Student: The target is a PaaI family thioesterase from Bacillaceae: MEIAKRSQQIADTPVWKHIGMEIKKSIPGYSEVELKITQQLLQIHGSVHGGIQATLIDAAVGTALTPMLEEHEAASTVELKTNFLRPGKGEKLICKGRIKHKGRNLVLGEAEIVNDMGKLIASGTATYMIFRN

The starting nanobody, numbered sequentially along its chain, is: QVQLVESGGGLVQPGGSLRLSCVDSRSINDLHVANWYRQAPGKERELVAALVTDDSTVYADSVKGRFTISRDNAKNTVYLQMRDLKPEDTAVYYCNLIDFRRGIESPWGQGTQVTVSS

This is the structural model for those sequences.
């Protein structure tokens, strides 16, 4: 199984469905999330809105992290930074996420977005804080 | 061509030990994630252990404290040290290696059989 159960539960939530994000892989420290480019995602000049791309990066890093968490642990995004390198155009965006560092409380991850033609669209980092019940 | 070879399996008595090896023709210095999976007859393949770049590890609950994943970058090899083996550990074991920057995931190898029997 290449998709962690908890990541699939996250991917099945209304916000993922509303935006059109699909989880393709989620294993400890690595993820792949796809986004079909639809009209509702476009900014005024016809490329995917930067906020949607930032959401995709957060989703990818988050689902790379979840298979590394214990059942009683949860994580929240503390910081998200995105560099927009090319217009988000094509049939779909593909975001690959990885965890660079995981301590007891602080997690640093990164992700890159390419389109279906292999062009690098965006690159970002995300910092998460782990909290426990 | 990328080739991944698992080895080190065999027949062992309960309580015994085995060390599995996973060799890839590529350098593993840039590997982001190394995994071991297993598949018992009639069951789905399941994650057993993972090693992430920062040396973080994840283990299935059923093997915690008994199995250790590690790597030797000089030998391009990832290991799974198995101790205190039990009949329920009987399966074909597969490794999986991911190079994040190159976007390369190794194809599945043939695996190595581990059989734990009295």
């Amino acid at each position: 199984m290449e998709i962690a159960k908890r990541s699939q539960q996250i991917a099945d939530t209304p916000v993922w469905k509303h935006i059109g994000m699909e989880i393709k892989k989620s294993i400890p420290g690595y993820s792949e999330v796809e986004l079909k480019i639809t009209q509702q995602l476009l900014q005024i000049h016809g490329s995917v809105h930067g906020g949607i791309q930032a959401t995709l990066i957060d989703a990818a890093v988050g689902t790379a992290l979840t298979p590394m968490l214990e059942e009683h642990e949860a994580a929240s995004t503390v910081e998200l930074k995105t560099n927009f390198l090319r217009p988000g155009k094509g049939e779909k965006l593909i975001c690959k996420g990885r965890i660079k560092h995981k301590g007891r409380n602080l997690v640093l991850g990164e992700a890159e977005i390419v389109n279906d033609m292999g062009k690098l669209i965006a690159s970002g980092t995300a910092t998460y804080m782990i909290f426990r019940n | 061509q990328v080739q991944l070879v698992e080895s080190g399996g065999g027949l062992v008595q309960p309580g015994g030990s085995l060390r599995l090896s996973c060799v890839d023709s590529r350098s593993i210095n840039d590997l982001h994630v190394a995994n071991w999976y297993r598949q018992a007859p009639g069951k789905e393949r399941e994650l057993v252990a993972a090693l992430v770049t920062d040396d973080s590890t994840v283990y299935a609950d059923s093997v915690k404290g008994r199995f250790t994943i590690s790597r030797d970058n000089a030998k391009n090899t990832v290991y799974l040290q198995m101790r205190d083996l039990k009949p329920e550990d009987t399966a074909v074991y597969y490794c999986n290696l991911i190079d994040f920057r190159r976007g390369i995931e190794s194809p599945w190898g043939q695996g190595t059989q581990v059989t734990v029997s009295s």

Tutor: All the structures and binding effects here come from computation, not measurement.

Student: Take V to I at position 33, in the binder's CDR1, where valine rests against target G29. Is this mutant predicted to bind worse?

Tutor: No, about equally. Isoleucine meets target Y30 instead, while binder H32 loses touch with target R98. The changes may offset each other, and the starting design stays.

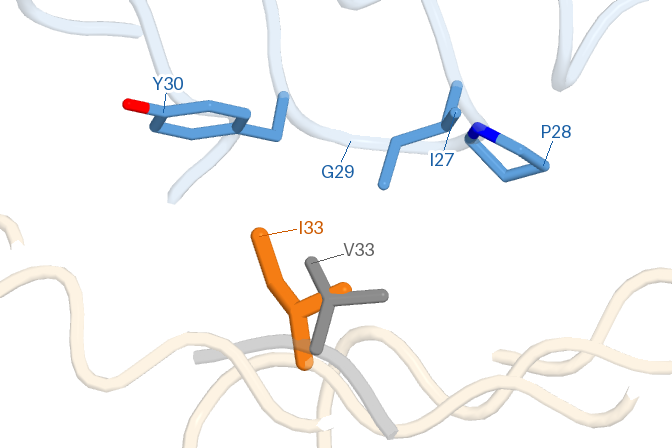
V to I at position 33 near target G29 and Y30, with the old side chain gray, the new one orange and target residues blue. Each close-up shows one of several predicted models, with close polar atoms joined by dashes; the discussion ignores those that don't recur across predictions.

Student: In CDR2, V58 sits against target P28 and M68. Which way does predicted affinity move with V to S at position 58?

Tutor: Sharply downward, and no reliable bound arrangement emerges. A small polar serine probably cannot cover those two nonpolar side chains as valine does.

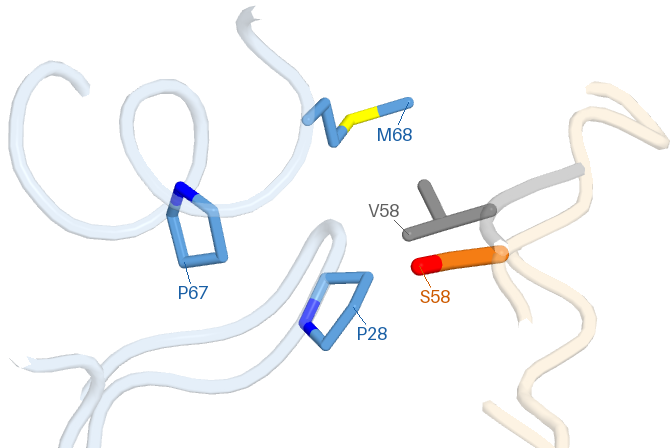
V to S at position 58, with target P28 and M68.

Student: CDR2's A50 also touches target P28. Does A to V at position 50 leave predicted binding better or worse than the best design so far?

Tutor: Worse. Valine still touches P28, and binder E105 even moves away from the like-charged target E2, so the contacts don't explain the loss. The branched side chain may be too bulky here.

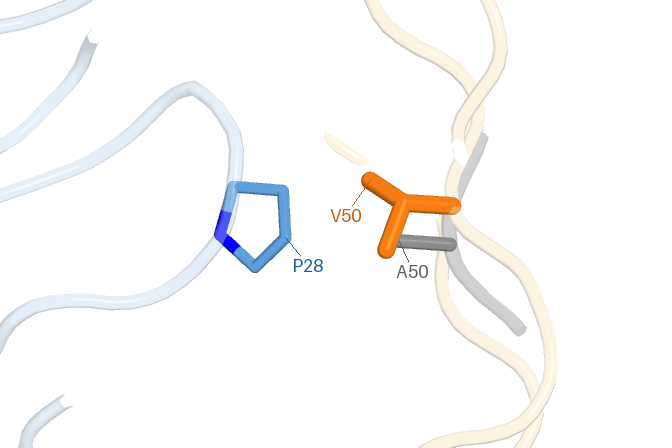
A to V at position 50, with target P28.

Student: Consider I to V at position 98 with F to L at position 100, both in CDR3. The isoleucine contacts target I27 and Y30, and the phenylalanine lies across target Y30, K96, G97 and R98. What is the predicted consequence?

Tutor: Greatly reduced binding, with no dependable docking. Both substitutions shrink side chains around Y30, which may loosen the fit, but this mutant cannot separate their effects.

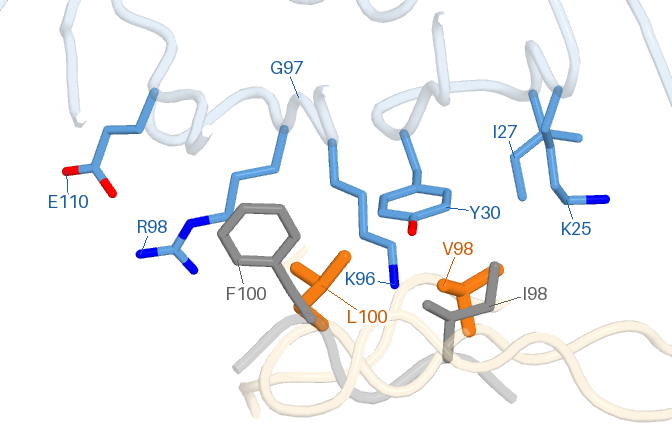
I to V at position 98 and F to L at position 100, with target I27, Y30 and R98.

Student: N35, in CDR1, only grazes target I27. How does N to D at position 35 compare with the best design so far?

Tutor: It is predicted to underperform. Aspartate grazes I27 too, and binder E105 shifts away from target E2. Neither explains the drop, though placing a charge beside a nonpolar residue could be costly.

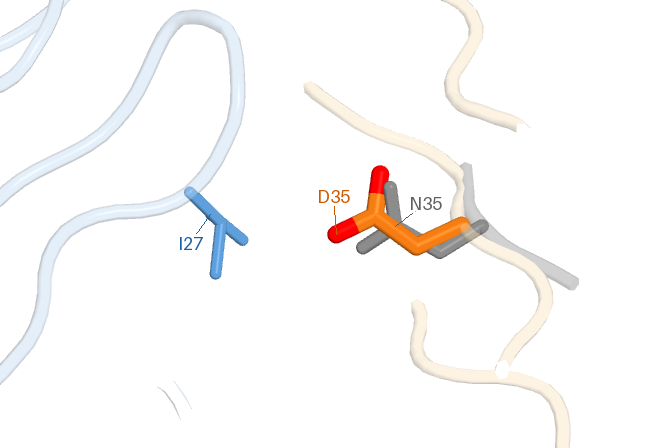
N to D at position 35, with target I27.

Student: Back to the valine against target P28 and M68. Does V to P at position 58 strengthen or weaken the modelled complex?

Tutor: It weakens it. Proline keeps P28 but misses M68, and binder D54 loses both its contact with target H101 and its hydrogen bond to the target's K102 backbone. Proline's rigid ring may distort CDR2.

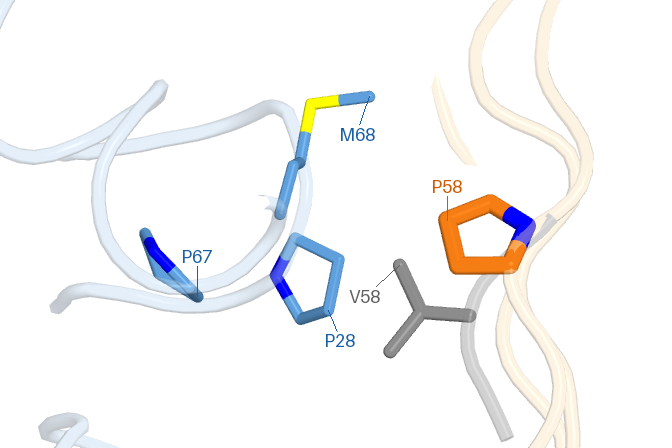
V to P at position 58, with target P28 and M68.

Student: Take G to W at position 103 with E to W at position 105, in CDR3. The glycine brushes target K96, and the glutamate forms a salt bridge with target K25 while lying near target E2. Is binding expected to be worse?

Tutor: Yes, far worse, and the binder has no convincing placement. Two large rings may crowd this charged surface, and both the salt bridge and glycine's flexibility are given up. Either substitution could be responsible.

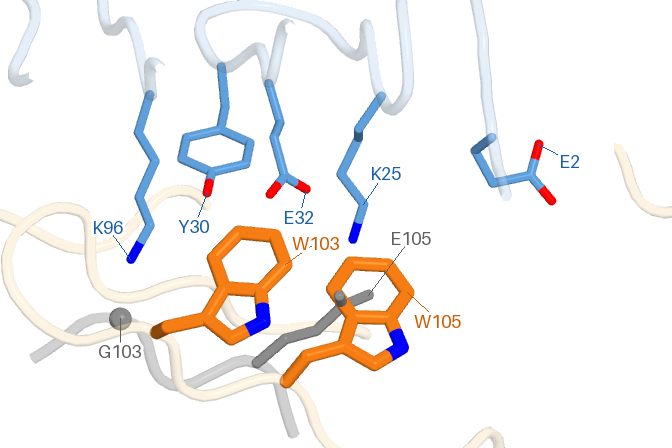
G to W at position 103 and E to W at position 105, with target E2, K25 and K96.

Student: Which way does predicted affinity move with F to Q at position 100, replacing the ring that covers target Y30 and K96 through R98?

Tutor: It stays about level. Glutamine only skims target R98 and K100, so the contacts don't explain how it keeps up. Perhaps a flexible polar side chain is comfortable beside those charged residues.

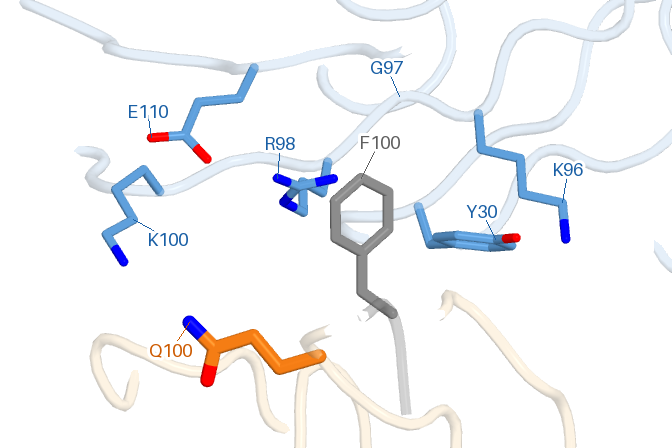
F to Q at position 100, with target Y30, R98 and K100.

Student: And F to L at position 100 alone, replacing that same ring: better or worse in the prediction?

Tutor: Much worse, with no trustworthy complex. This substitution could by itself account for the earlier double mutant's loss. Since glutamine is tolerated, losing the ring is not the whole explanation; leucine's branched shape may fit poorly.

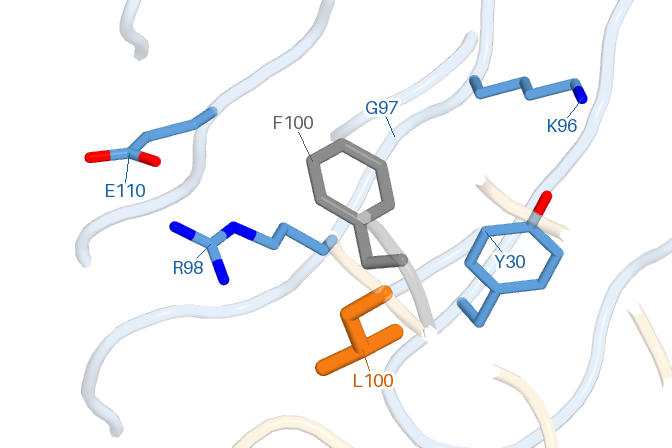
F to L at position 100, with target Y30, K96, G97 and R98.

Student: Consider H to T at position 32 with E to S at position 105. The CDR1 histidine hydrogen-bonds to the target's G29 backbone and touches its Y30 and R98, while the glutamate pairs with target K25. What is the predicted effect?

Tutor: Essentially unaltered binding. Threonine makes no lasting contact, but serine hydrogen-bonds to K25. Binder T53 gains hydrogen bonds to target R98 and the I99 backbone, and binder D54 meets target K100. These gains may make up for the losses.

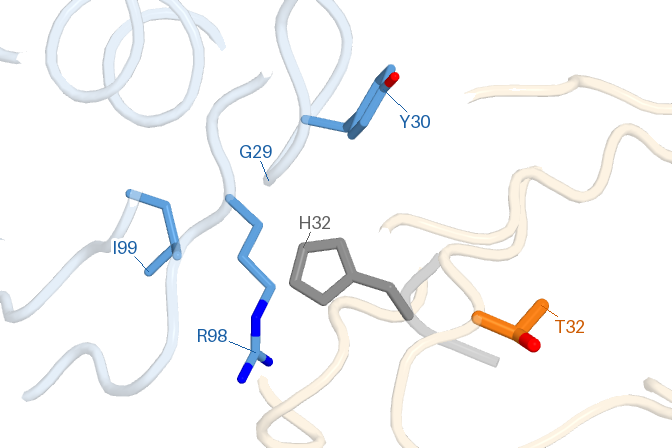
H to T at position 32, with target G29, Y30 and R98.

Student: V52, in CDR2, nestles against target G29 and M68. How does V to D at position 52 compare with the best design so far?

Tutor: It is predicted to fall far short, without a well-defined binding position. Aspartate would probably have to shed water on a nonpolar patch that offers little to satisfy its charge.

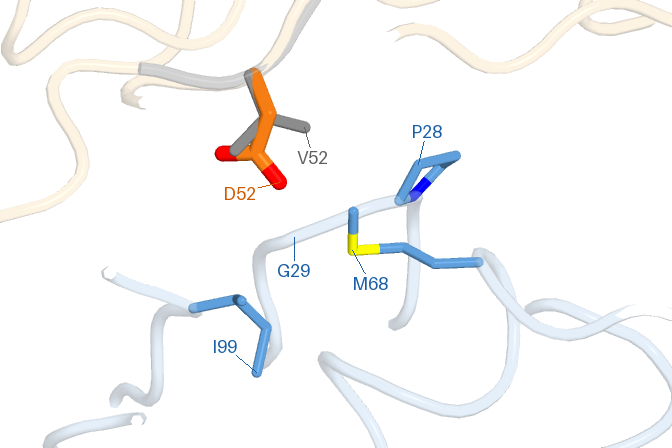
V to D at position 52, laid onto the earlier design's pose, with target G29, M68 and I99.

Student: CDR3's R101 lies near the like-charged target R98. Does R to K at position 101 strengthen or weaken the modelled complex?

Tutor: Neither. Lysine keeps the positive charge but has no consistent target contact, suggesting that this position contributes little here.

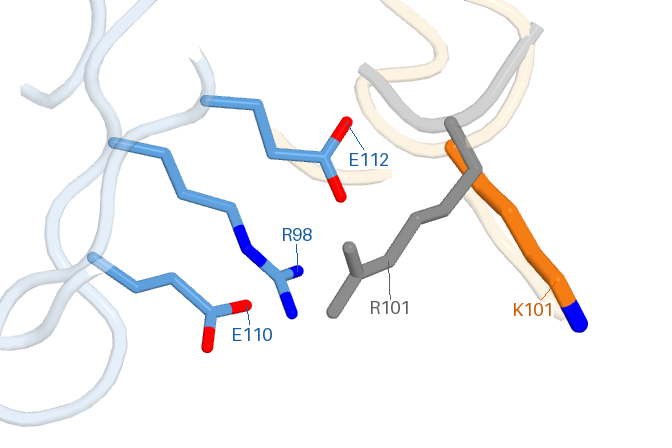
R to K at position 101, with target R98, E110 and E112.

Student: Is V to A at position 58, again replacing the valine on target P28 and M68, predicted to bind worse?

Tutor: Yes, much worse, and the docking becomes uncertain. Alanine is nonpolar but short. Taken with serine and proline, it suggests that this site needs enough nonpolar reach to span both target residues.

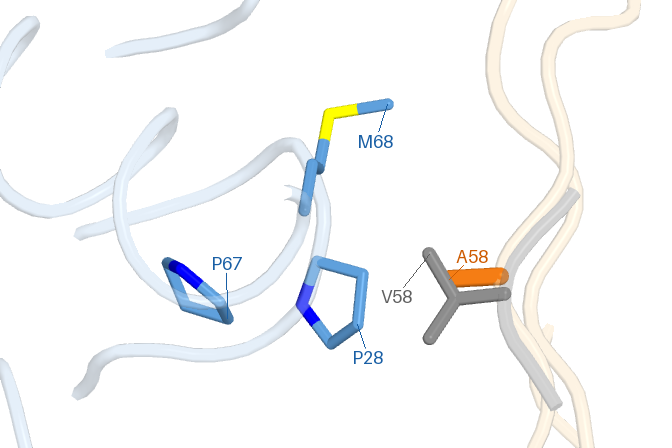
V to A at position 58, with target P28 and M68.

Student: CDR2's D54 touches target H101 and hydrogen-bonds to the target's K102 backbone. Where does predicted affinity go with D to L at position 54?

Tutor: It hardly moves. Leucine finds no stable partner, while binder T53 settles against target K100 and binder E105 leaves the vicinity of target E2. The aspartate's hydrogen bond appears replaceable.

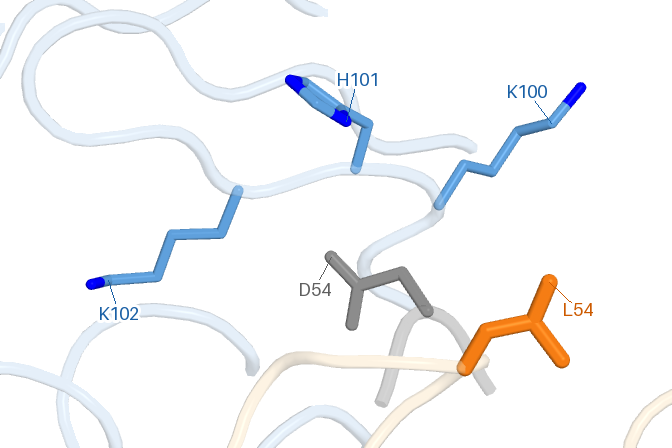
D to L at position 54, with target K100, H101 and K102.

Student: Take T to F at position 53 with F to Y at position 100. The CDR2 threonine just brushes target R98, and the phenylalanine covers target Y30 and K96 through R98. Is predicted binding better or worse?

Tutor: Far worse, with no credible bound arrangement. Both substitutions add bulk near R98, so crowding is plausible, but neither can be singled out.

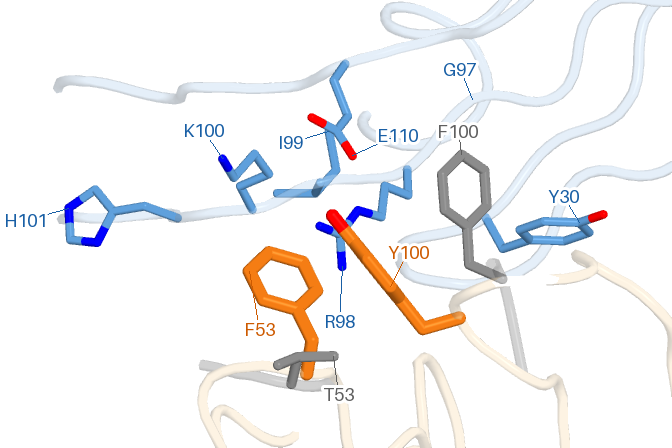
T to F at position 53 and F to Y at position 100, laid onto the earlier design's pose, with target Y30, R98 and K100.

Student: Summarise the predicted effect of V to I at position 52 with T to Q at position 53. The valine contacts target G29 and M68, and the threonine lightly touches target R98.

Tutor: Binding is about unchanged. Isoleucine contacts target M68 and I99, glutamine hydrogen-bonds to R98 and rests on target K100, and binder D54 hydrogen-bonds to target H101. The pair seems to suit the local chemistry, yet the new contacts bring no clear gain. The starting design remains the best design so far.

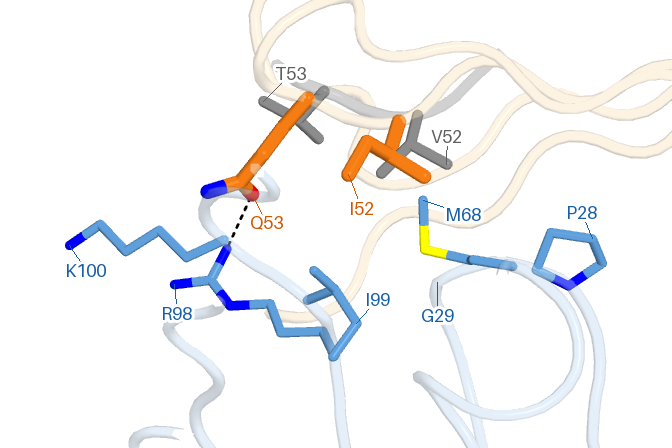
V to I at position 52 and T to Q at position 53, with target M68, R98, I99 and K100.

Student: Evaluate L to T at position 31 with S to L at position 56. The CDR1 leucine has no regular target contact, and the CDR2 serine barely reaches target M68 and K102.

Tutor: This mutant is predicted to outperform the best design so far, and both substitutions carry forward. T31 grazes target R98, while L56 lies against target M68 and I99. R98 also gains hydrogen bonds to the backbones of binder D30 and V52, and a contact with binder V33. Binder H32, A50 and D54 lose touch with target R98, P28 and H101, respectively. Better cover of the nonpolar patch is a plausible reason, though neither substitution is tested alone.

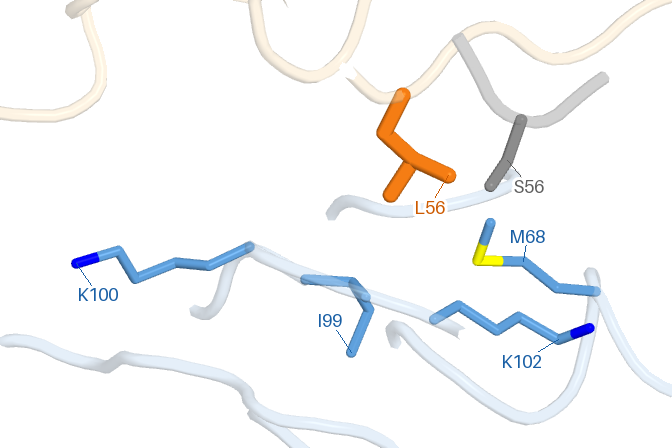
S to L at position 56, with target M68, I99 and K102.

Student: In this design, binder V33 rests on target R98. Does V to L at position 33 strengthen or weaken the modelled complex?

Tutor: It strengthens it greatly, and the substitution is kept. Leucine lies against target Y30. Binder V52 gains contact with target I99, L56 with target K102 and V58 with target M68, while V52 and T53 let go of R98. Leucine may seat the whole binder more snugly. Isoleucine also reached Y30 without a gain, but in the starting design, so side-chain shape, the accompanying substitutions or both may matter.

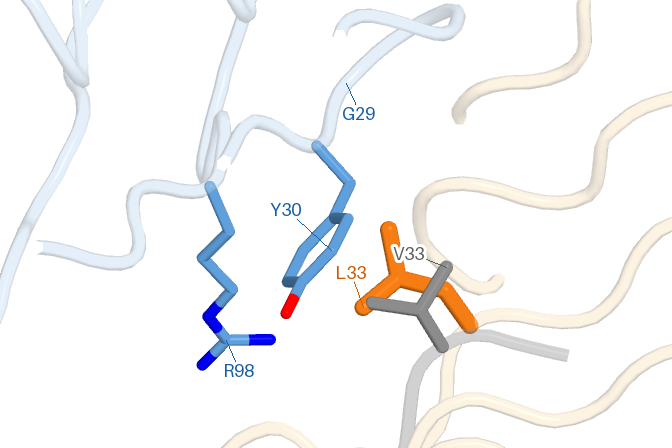
V to L at position 33, with target G29, Y30 and R98.

Student: Which design is best overall?

Tutor: The one with T31, L33 and L56, which has a confidently modelled interface and is predicted to bind far better than the start: QVQLVESGGGLVQPGGSLRLSCVDSRSINDTHLANWYRQAPGKERELVAALVTDDLTVYADSVKGRFTISRDNAKNTVYLQMRDLKPEDTAVYYCNLIDFRRGIESPWGQGTQVTVSS

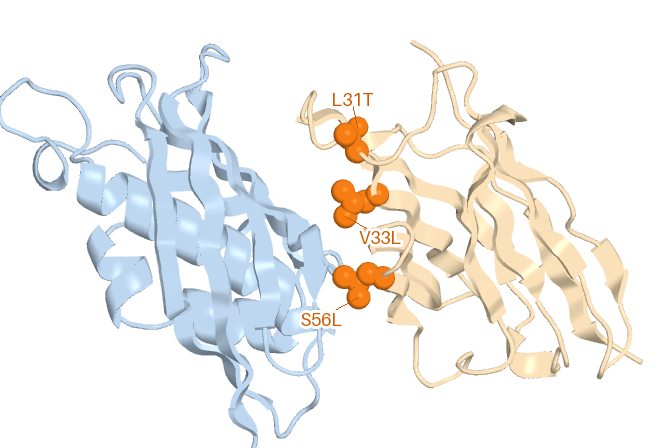
The whole final complex, with the target pale blue, the binder pale orange and side chains that differ from the start as orange spheres.

Student: What does this target want from a binder?

Tutor: The predictions favor well-fitted nonpolar side chains over target P28, G29, Y30, M68 and I99. On the binder, that means V58 spanning P28 and M68, valine or perhaps isoleucine at 52, and L33 against Y30, with L56, introduced alongside T31, covering M68 and K102. Binder L47 and I98 add contacts with P28 and Y30. Phenylalanine at binder position 100 gives broad contact, although glutamine is tolerated in the starting design.

The polar edge appears more forgiving, with substitutions tolerated at binder positions 54 and 101, and at 32 and 105 together; a side chain that can bond to target K25 seems to suit 105. The predictions argue against small residues or proline at 58, aspartate at 35 or 52, valine at 50, leucine at 100, and the paired bulky aromatics tried at 53 and 100 or at 103 and 105.